Editing a minibinder against a bacterial phosphohydrolase

The target is a phosphohydrolase from Pseudomonadota. Its binding site combines an exposed loop with neighbouring helices that carry several positively charged side chains.

Target sequence: MPDIEETKEWVGLLHAGQVDKTGAPYITHVMGVYERLCRLFPEAGIDVRLAALLHDTVEDCDISPDDLRARGYSENTIAIVEAVTIDPSDGFTYQQRMENLAATGPLAAVQVKVCDLMDNSDPVRLAKLPPERAQSLAKRYQRALEVMRKRLSRG

Starting binder, a helical protein of 69 residues: GLEEILDLDDLVYEVLEAMKNGEAARSMLERAIRETIRIIEKYGDDEKYAKLIEYFREKLEEFKKELKQ

Structure prediction before any mutation:
């Protein structure tokens, strides 16, 4: 099973050249999500920490769950990544998907998604975007965070 | 791709909320109609988005009905 440092190296390669909405290197977002998970959920196990590093690989990097399995990641890590990956073929709107995750998803996936949403909604990052775009994204993330925080309060 | 779909989803959400509150301006509805048609025309034959496009066709008809009220 790949460890944290091996996984950091690999996702750095997978996201190489990718930029976020502000033009910053995408690996900065990936690392920010991981660091926030470790800070906010210090008791999160290795599978959850690995999933935070991997959380956009299936969505963005032409990586399948089978590719993760072949690399040696546990089924629990893969399940967390799958739970936070958008699959547009299912027909859910973004908010419906967030509500479904909060309602029935694994707690670990909710923890990863909260960290993802908090990094995406960082005011310093959003301030680099045109104001109308920043406001639209902030509203999307705030609605999603609201349902995730409700789930976290229930345990 | 997916980003354009999510941008429309944001717009649709905002307009539906405004309609619930009786605050949907004519210009807001006209913009939503134009953008929804554009996305349907661009992605309407892409099986990956087929279910989302069906949802957007449904919302398009709701916006048109509201504009005529």
């Amino acid at each position: 099973m790949p460890d944290i440092e091996e996984t950091k190296e690999w996702v750095g390669l997978l996201h190489a050249g990718q930029v976020d909405k502000t033009g910053a290197p995408y690996i900065t977002h990936v690392m920010g999500v991981y660091e926030r998970l470790c800070r906010l959920f210090p008791e999160a196990g290795i599978d959850v920490r690995l999933a935070a590093l991997l959380h956009d690989t299936v969505e963005d990097c032409d990586i399948s769950p089978d590719d993760l399995r072949a690399r040696g990641y546990s089924e629990n890590t893969i399940a967390i990544v799958e739970a936070v990956t958008i699959d547009p073929s299912d027909g859910f709107t973004y908010q419906q998907r967030m509500e479904n995750l909060a309602a029935t998803g694994p707690l670990a996936a909710v923890q990863v998604k909260v960290c993802d949403l908090m990094d995406n909604s960082d005011p310093v990052r959003l301030a680099k975007l045109p104001p109308e775009r920043a406001q639209s994204l902030a509203k999307r993330y705030q609605r999603a965070l609201e349902v995730m925080r409700k789930r976290l309060s229930r345990g | 791709g997916l980003e354009e779909i999510l941008d429309l989803d944001d717009l649709v959400y905002e307009v539906l909320e405004a309609m619930k509150n009786g605050e949907a301006a004519r210009s807001m509805l006209e913009r939503a109609i134009r953008e929804t048609i554009r996305i349907i025309e661009k992605y309407g034959d892409d099986e990956k988005y087929a279910k989302l496009i069906e949802y957007f066709r449904e919302k398009l008809e709701e916006f048109k009905k509201e504009l005529k009220q």

Every structure here is a computer model, and every binding outcome is predicted from those models rather than measured.

At the start, the binder's first helix sets E3, D7 and D10 against the target's K21, R133, R140 and R143. Its third helix and the preceding loop lie along the target stretch from P88 to T93. Each mutant is made from, and compared with, the current lead, which is initially the starting binder. All edits are to the binder.

Mutant 1. With E3→K and D7→S in the first helix, predicted binding is reduced. In the current lead, E3 forms salt bridges with target K21 and R133, and D7 with target R133 and R140. The mutant has no reliable pose, but reversing one negative charge and removing another probably suits this basic patch poorly.

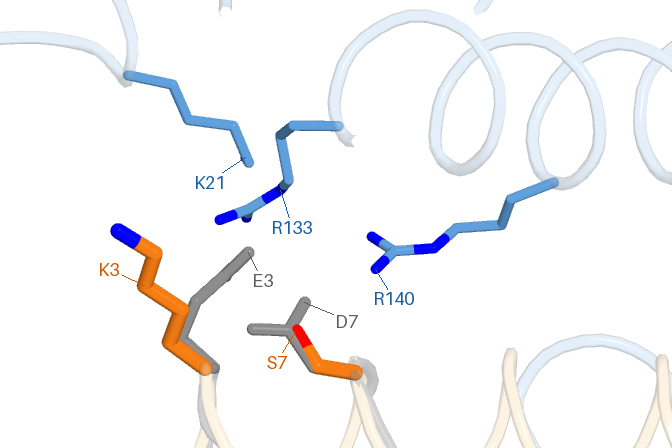
E3→K and D7→S, overlaid on the earlier pose near target K21, R133 and R140, with old side chains gray, new ones orange and target residues blue. Here and below, any dashes link polar atoms that lie close in one sampled model; the text follows the consensus of the predictions, so the two can differ.

Mutant 2. Y49→H, in the loop before the third helix, reduces predicted binding. The tyrosine rests against target P88, and with histidine the binder cannot be placed with confidence. Aromatic rings stack well on proline, and the smaller, more polar imidazole may be a weaker partner.

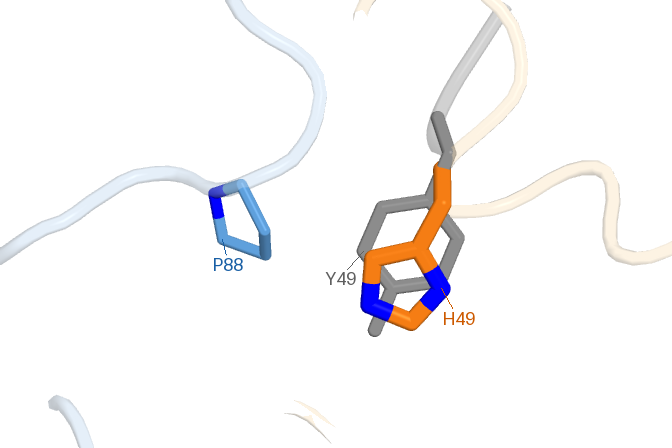
Y49→H beside target P88.

Mutant 3. D9→H and L52→N together reduce predicted binding. D9, in the first helix, touches target T93 and hydrogen bonds to the backbone of target Y94, while L52, in the third, covers target P88 and G91. The new pose is uncertain. Losing either the carboxylate or the nonpolar cover could be responsible.

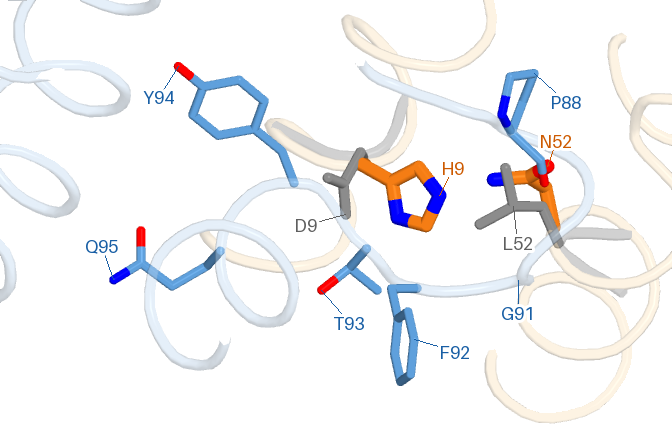
D9→H and L52→N, overlaid on the earlier pose near target P88, G91, T93 and Y94.

Mutant 4. L6→Q in the first helix, with A25→P in a loop, improves predicted binding. L6 sits against target Y94, whereas glutamine only grazes target I86, Y94 and R140. Position 25 makes no lasting target contact in either form. Binder L2 also loosens from target I86 and P88, and E3 loses its bridge to target K21, so the contacts do not explain the gain. Both edits pass into the current lead.

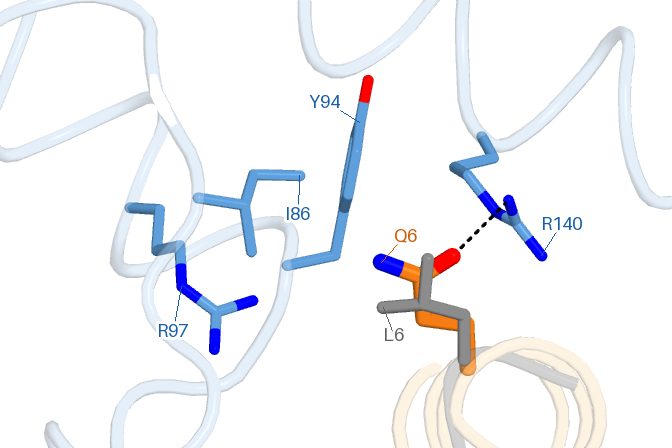
L6→Q among target I86, Y94, R97 and R140.

Mutant 5. After K51→D in the third helix, predicted binding is greatly reduced. The lysine lies against target G91, and no trustworthy pose emerges for the aspartate. A short side chain may lose that packing, and it also brings negative charge near target D90.

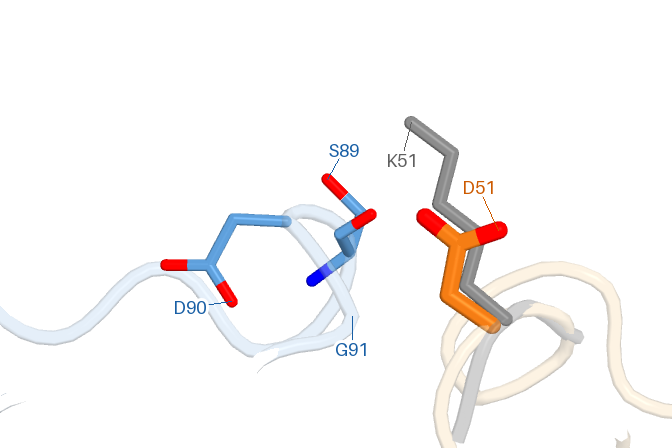
K51→D, overlaid on the earlier pose beside target S89, D90 and G91.

Mutant 6. Pairing L2→P with K51→R sharply reduces predicted binding. L2 only brushes target I86 and P88, K51 meets target G91, and the mutant's placement is unresolved. Keeping a positive charge at 51 is not enough here. Arginine's broader tip may fit badly, or proline may disturb the start of the first helix.

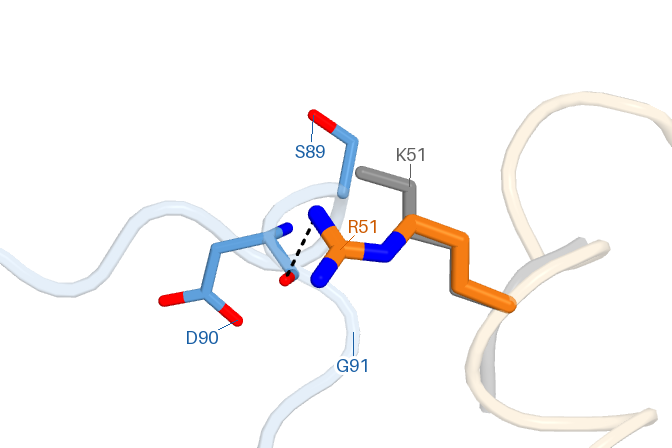
K51→R beside target S89, D90 and G91.

Mutant 7. D10→H and Y13→R, both in the first helix, leave predicted binding much reduced. D10 bridges to target R140 and R143 and hydrogen bonds to target S136, while Y13 lies against target Q95 and R143. No dependable pose is found. Removing an acid and adding a base beside these arginines plausibly trades attraction for repulsion.

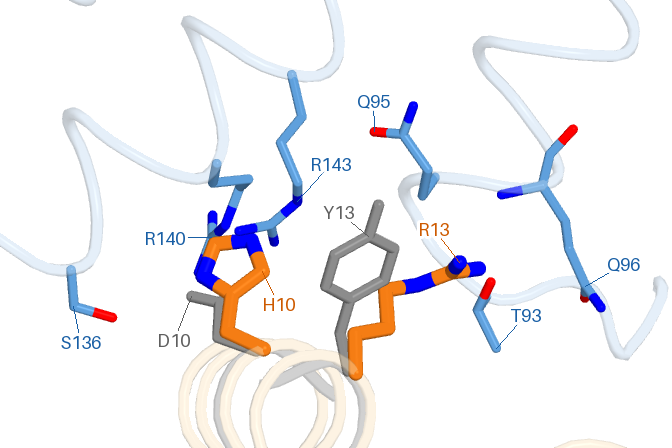
D10→H and Y13→R, overlaid on the earlier pose near target Q95, S136, R140 and R143.

Mutant 8. D10→E alone greatly reduces predicted binding. Glutamate keeps the charge but adds a methylene group, and the pose becomes uncertain. The links to target S136, R140 and R143 seem to depend on aspartate's short reach as well as its charge.

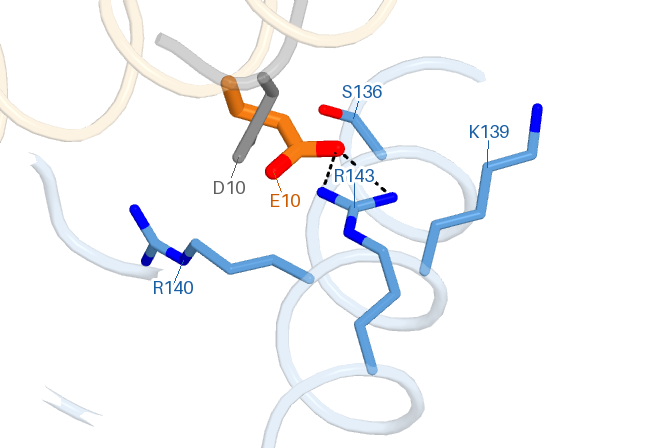
D10→E among target S136, K139, R140 and R143.

Mutant 9. Under Y13→F, predicted binding is reduced. Phenylalanine retains the ring that meets target Q95 and R143, yet the mutant lacks a secure pose. The missing hydroxyl may suit these polar surroundings, although the current lead shows no specific hydrogen bond from it.

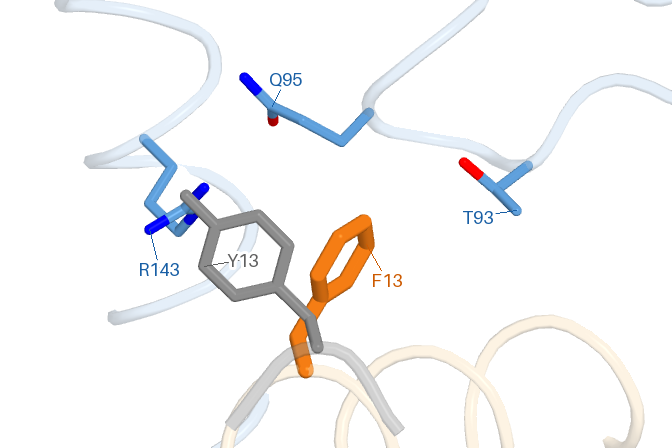
Y13→F near target T93, Q95 and R143.

Mutant 10. Y13→E reduces predicted binding by a wide margin. An acid could in principle pair with target R143, but the model settles on no convincing arrangement. The larger loss than with phenylalanine suggests that a flat ring against target Q95 and R143 matters more than added charge.

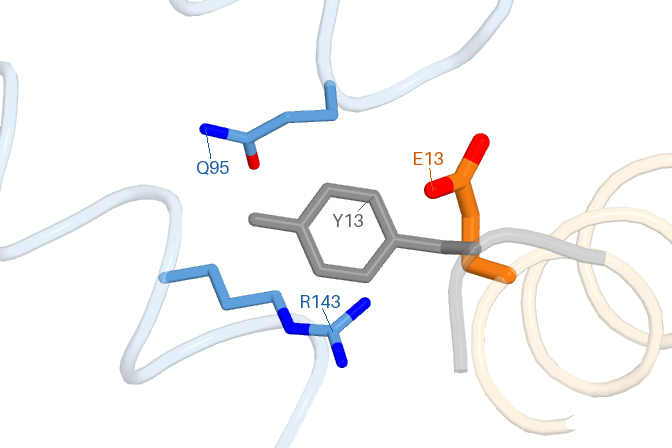
Y13→E beside target Q95 and R143.

Mutant 11. With E3→N and Y55→N, predicted binding is reduced. Position 3 gives up its salt bridge to target R133 and only skims target K21. In the third helix, position 55 exchanges packing on target T93 for a hydrogen bond to the backbone of target G91. That bond apparently does not make up for the combined losses.

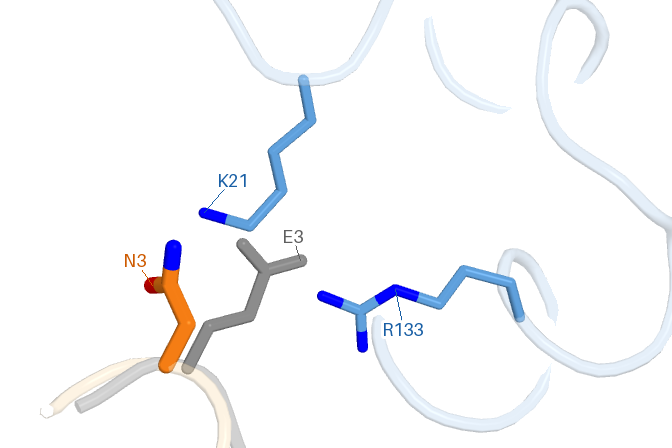
E3→N near target K21 and R133.

Mutant 12. F56→Y and E66→A, both in the third helix, greatly improve predicted binding. Neither original residue holds a steady target contact; Y56 just reaches target T93, and A66 still makes none. Elsewhere, binder Q6 and D9 now nestle against target Y94 and L52 against target T93, while D10 loses its hydrogen bond to target S136. Closer seating around the target loop may explain the gain, though neither edit can be credited alone. The current lead takes on both.

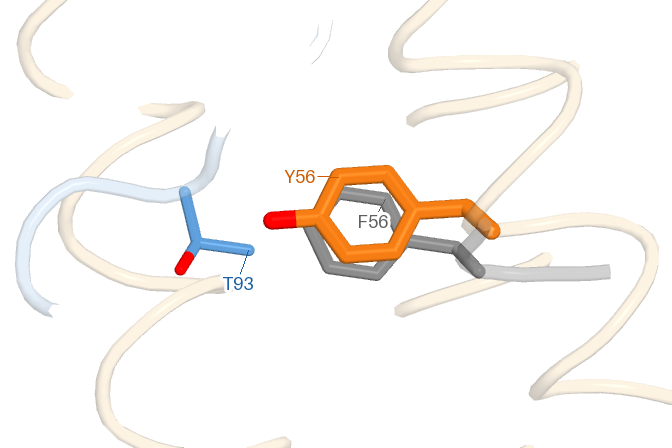
F56→Y beside target T93.

Mutant 13. For K48→A with K51→E, predicted binding is strongly reduced. Loop residue K48 leans on target P88, and K51 on target G91; the mutant's own contacts are too uncertain to read. Alanine shortens one side chain, and glutamate puts an acid near target D90. Repulsion there would echo K51→D, although either edit could contribute.

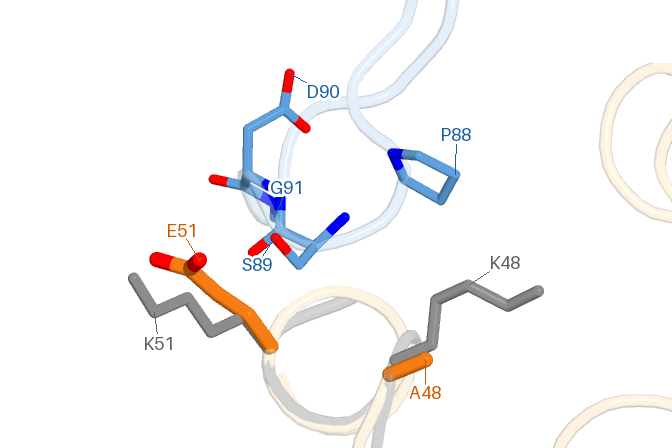
K48→A and K51→E, overlaid on the earlier pose along target P88, S89, D90 and G91.

Mutant 14. Y13→L leaves predicted binding greatly reduced. Leucine still touches target Q95 and R143, but its neighbours shift. Binder D9 loses its packing and backbone hydrogen bond with target Y94, and binder E14 loses a salt bridge to target R143. New contacts, from L2 to target P88 and from E3 to target K21 and R140, do not compensate. Tyrosine may therefore help position the whole first helix.

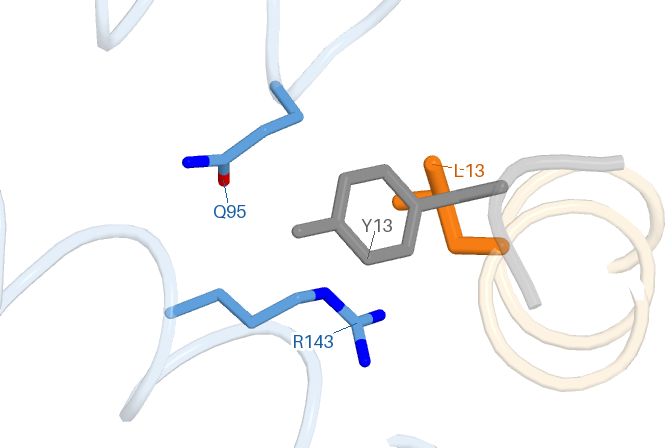
Y13→L against target Q95 and R143.

Mutant 15. I37→E, in the second helix, improves predicted binding. Neither residue has a lasting contact with the target, so the interface offers no direct explanation. An effect on the binder's fold or overall charge is possible. This mutant becomes the current lead.

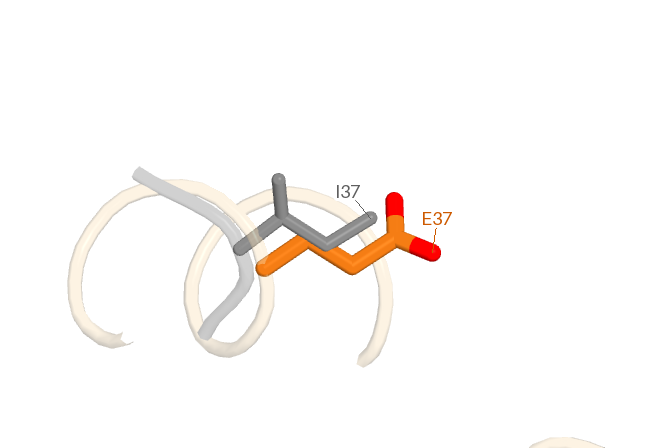
I37→E, with no target residue close enough to be drawn.

Mutant 16. With L52→Y, predicted binding is sharply reduced. Leucine fits against target G91 and T93, and the tyrosine version cannot be reliably positioned. The larger ring may crowd the target loop. Together with the earlier paired asparagine edit, this hints at a need for a medium-sized nonpolar side chain.

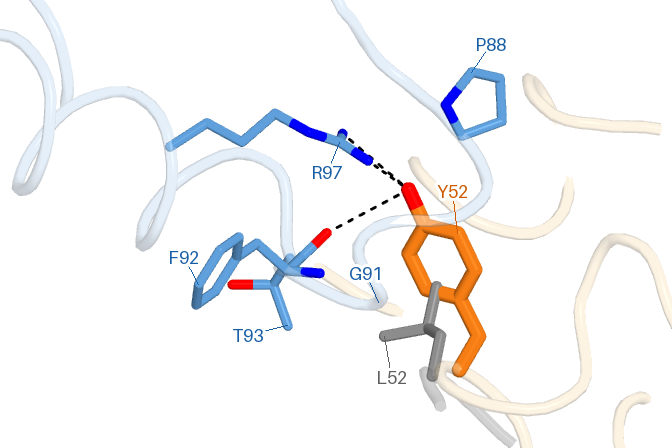
L52→Y near target P88, G91, F92 and T93.

Mutant 17. D9→S and D10→Y greatly reduce predicted binding. D9 contacts target T93 and Y94, including the latter's backbone, and D10 pairs with target R140 and R143. The resulting pose is doubtful. Both carboxylates are gone, and a bulky ring probably fits poorly where even glutamate is disfavored.

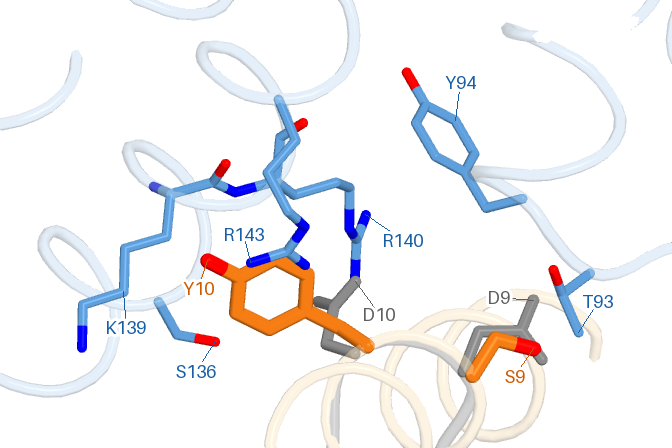
D9→S and D10→Y, overlaid on the earlier pose near target T93, Y94, R140 and R143.

Mutant 18. When E17→S is made in the first helix, predicted binding is much reduced. Neither side chain steadily touches the target, so contacts cannot account for this. Serine's lower helix propensity, or the loss of long-range attraction to the basic patch, might play a part.

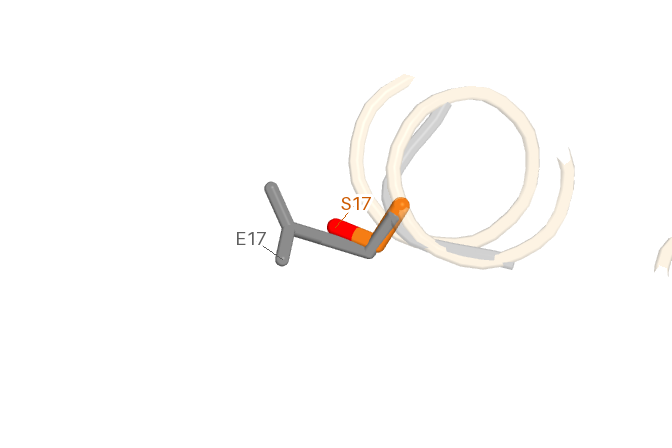
E17→S, with no target residue near enough to appear.

Mutant 19. Combining E17→S with Y55→Q reduces predicted binding. Position 17 still makes no steady contact, while position 55 swaps packing on target T93 for hydrogen bonds to target Q96 and the backbone of target G91. The loss is smaller than with E17→S alone, so glutamine may recover some ground, but it is never tested by itself.

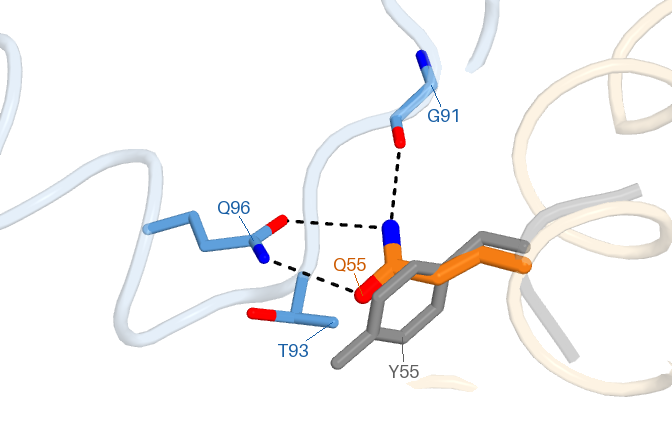
Y55→Q near target G91, T93 and Q96.

The best design overall is mutant 15, which carries L6→Q, A25→P, I37→E, F56→Y and E66→A. Its predicted binding is greatly improved over the start, and its interface is modelled with confidence.

Final binder sequence: GLEEIQDLDDLVYEVLEAMKNGEAPRSMLERAIRETERIIEKYGDDEKYAKLIEYYREKLEEFKKALKQ

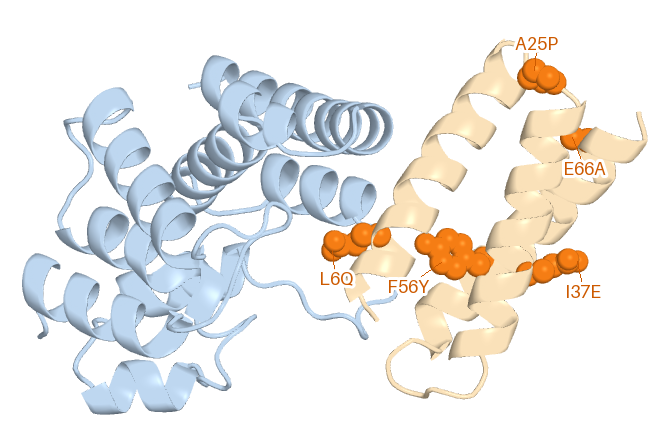
The final complex, with the target pale blue, the binder pale orange and side chains that differ from the start as orange spheres.

For this target, the predictions favor an acidic first helix facing the arginines: binder E3 with target R133, D7 with R133 and R140, D10 with R140 and R143, and E14 with R143. Position 10 prefers aspartate even to glutamate, and position 13 prefers tyrosine to every replacement tried against target Q95 and R143. Binder D9 holds the backbone of target Y94, with binder Q6 packed alongside.

Along the target loop, the models favor binder K48 and Y49 against P88, K51 against G91, a leucine at 52 against G91 and T93, and Y55 against T93. They also favor keeping E17 and adding E37, although neither makes a steady contact. Their advice is to avoid removing or reversing the first helix's negative charges, lengthening position 10, dropping the ring at 13, placing an acid at 51 or enlarging 52.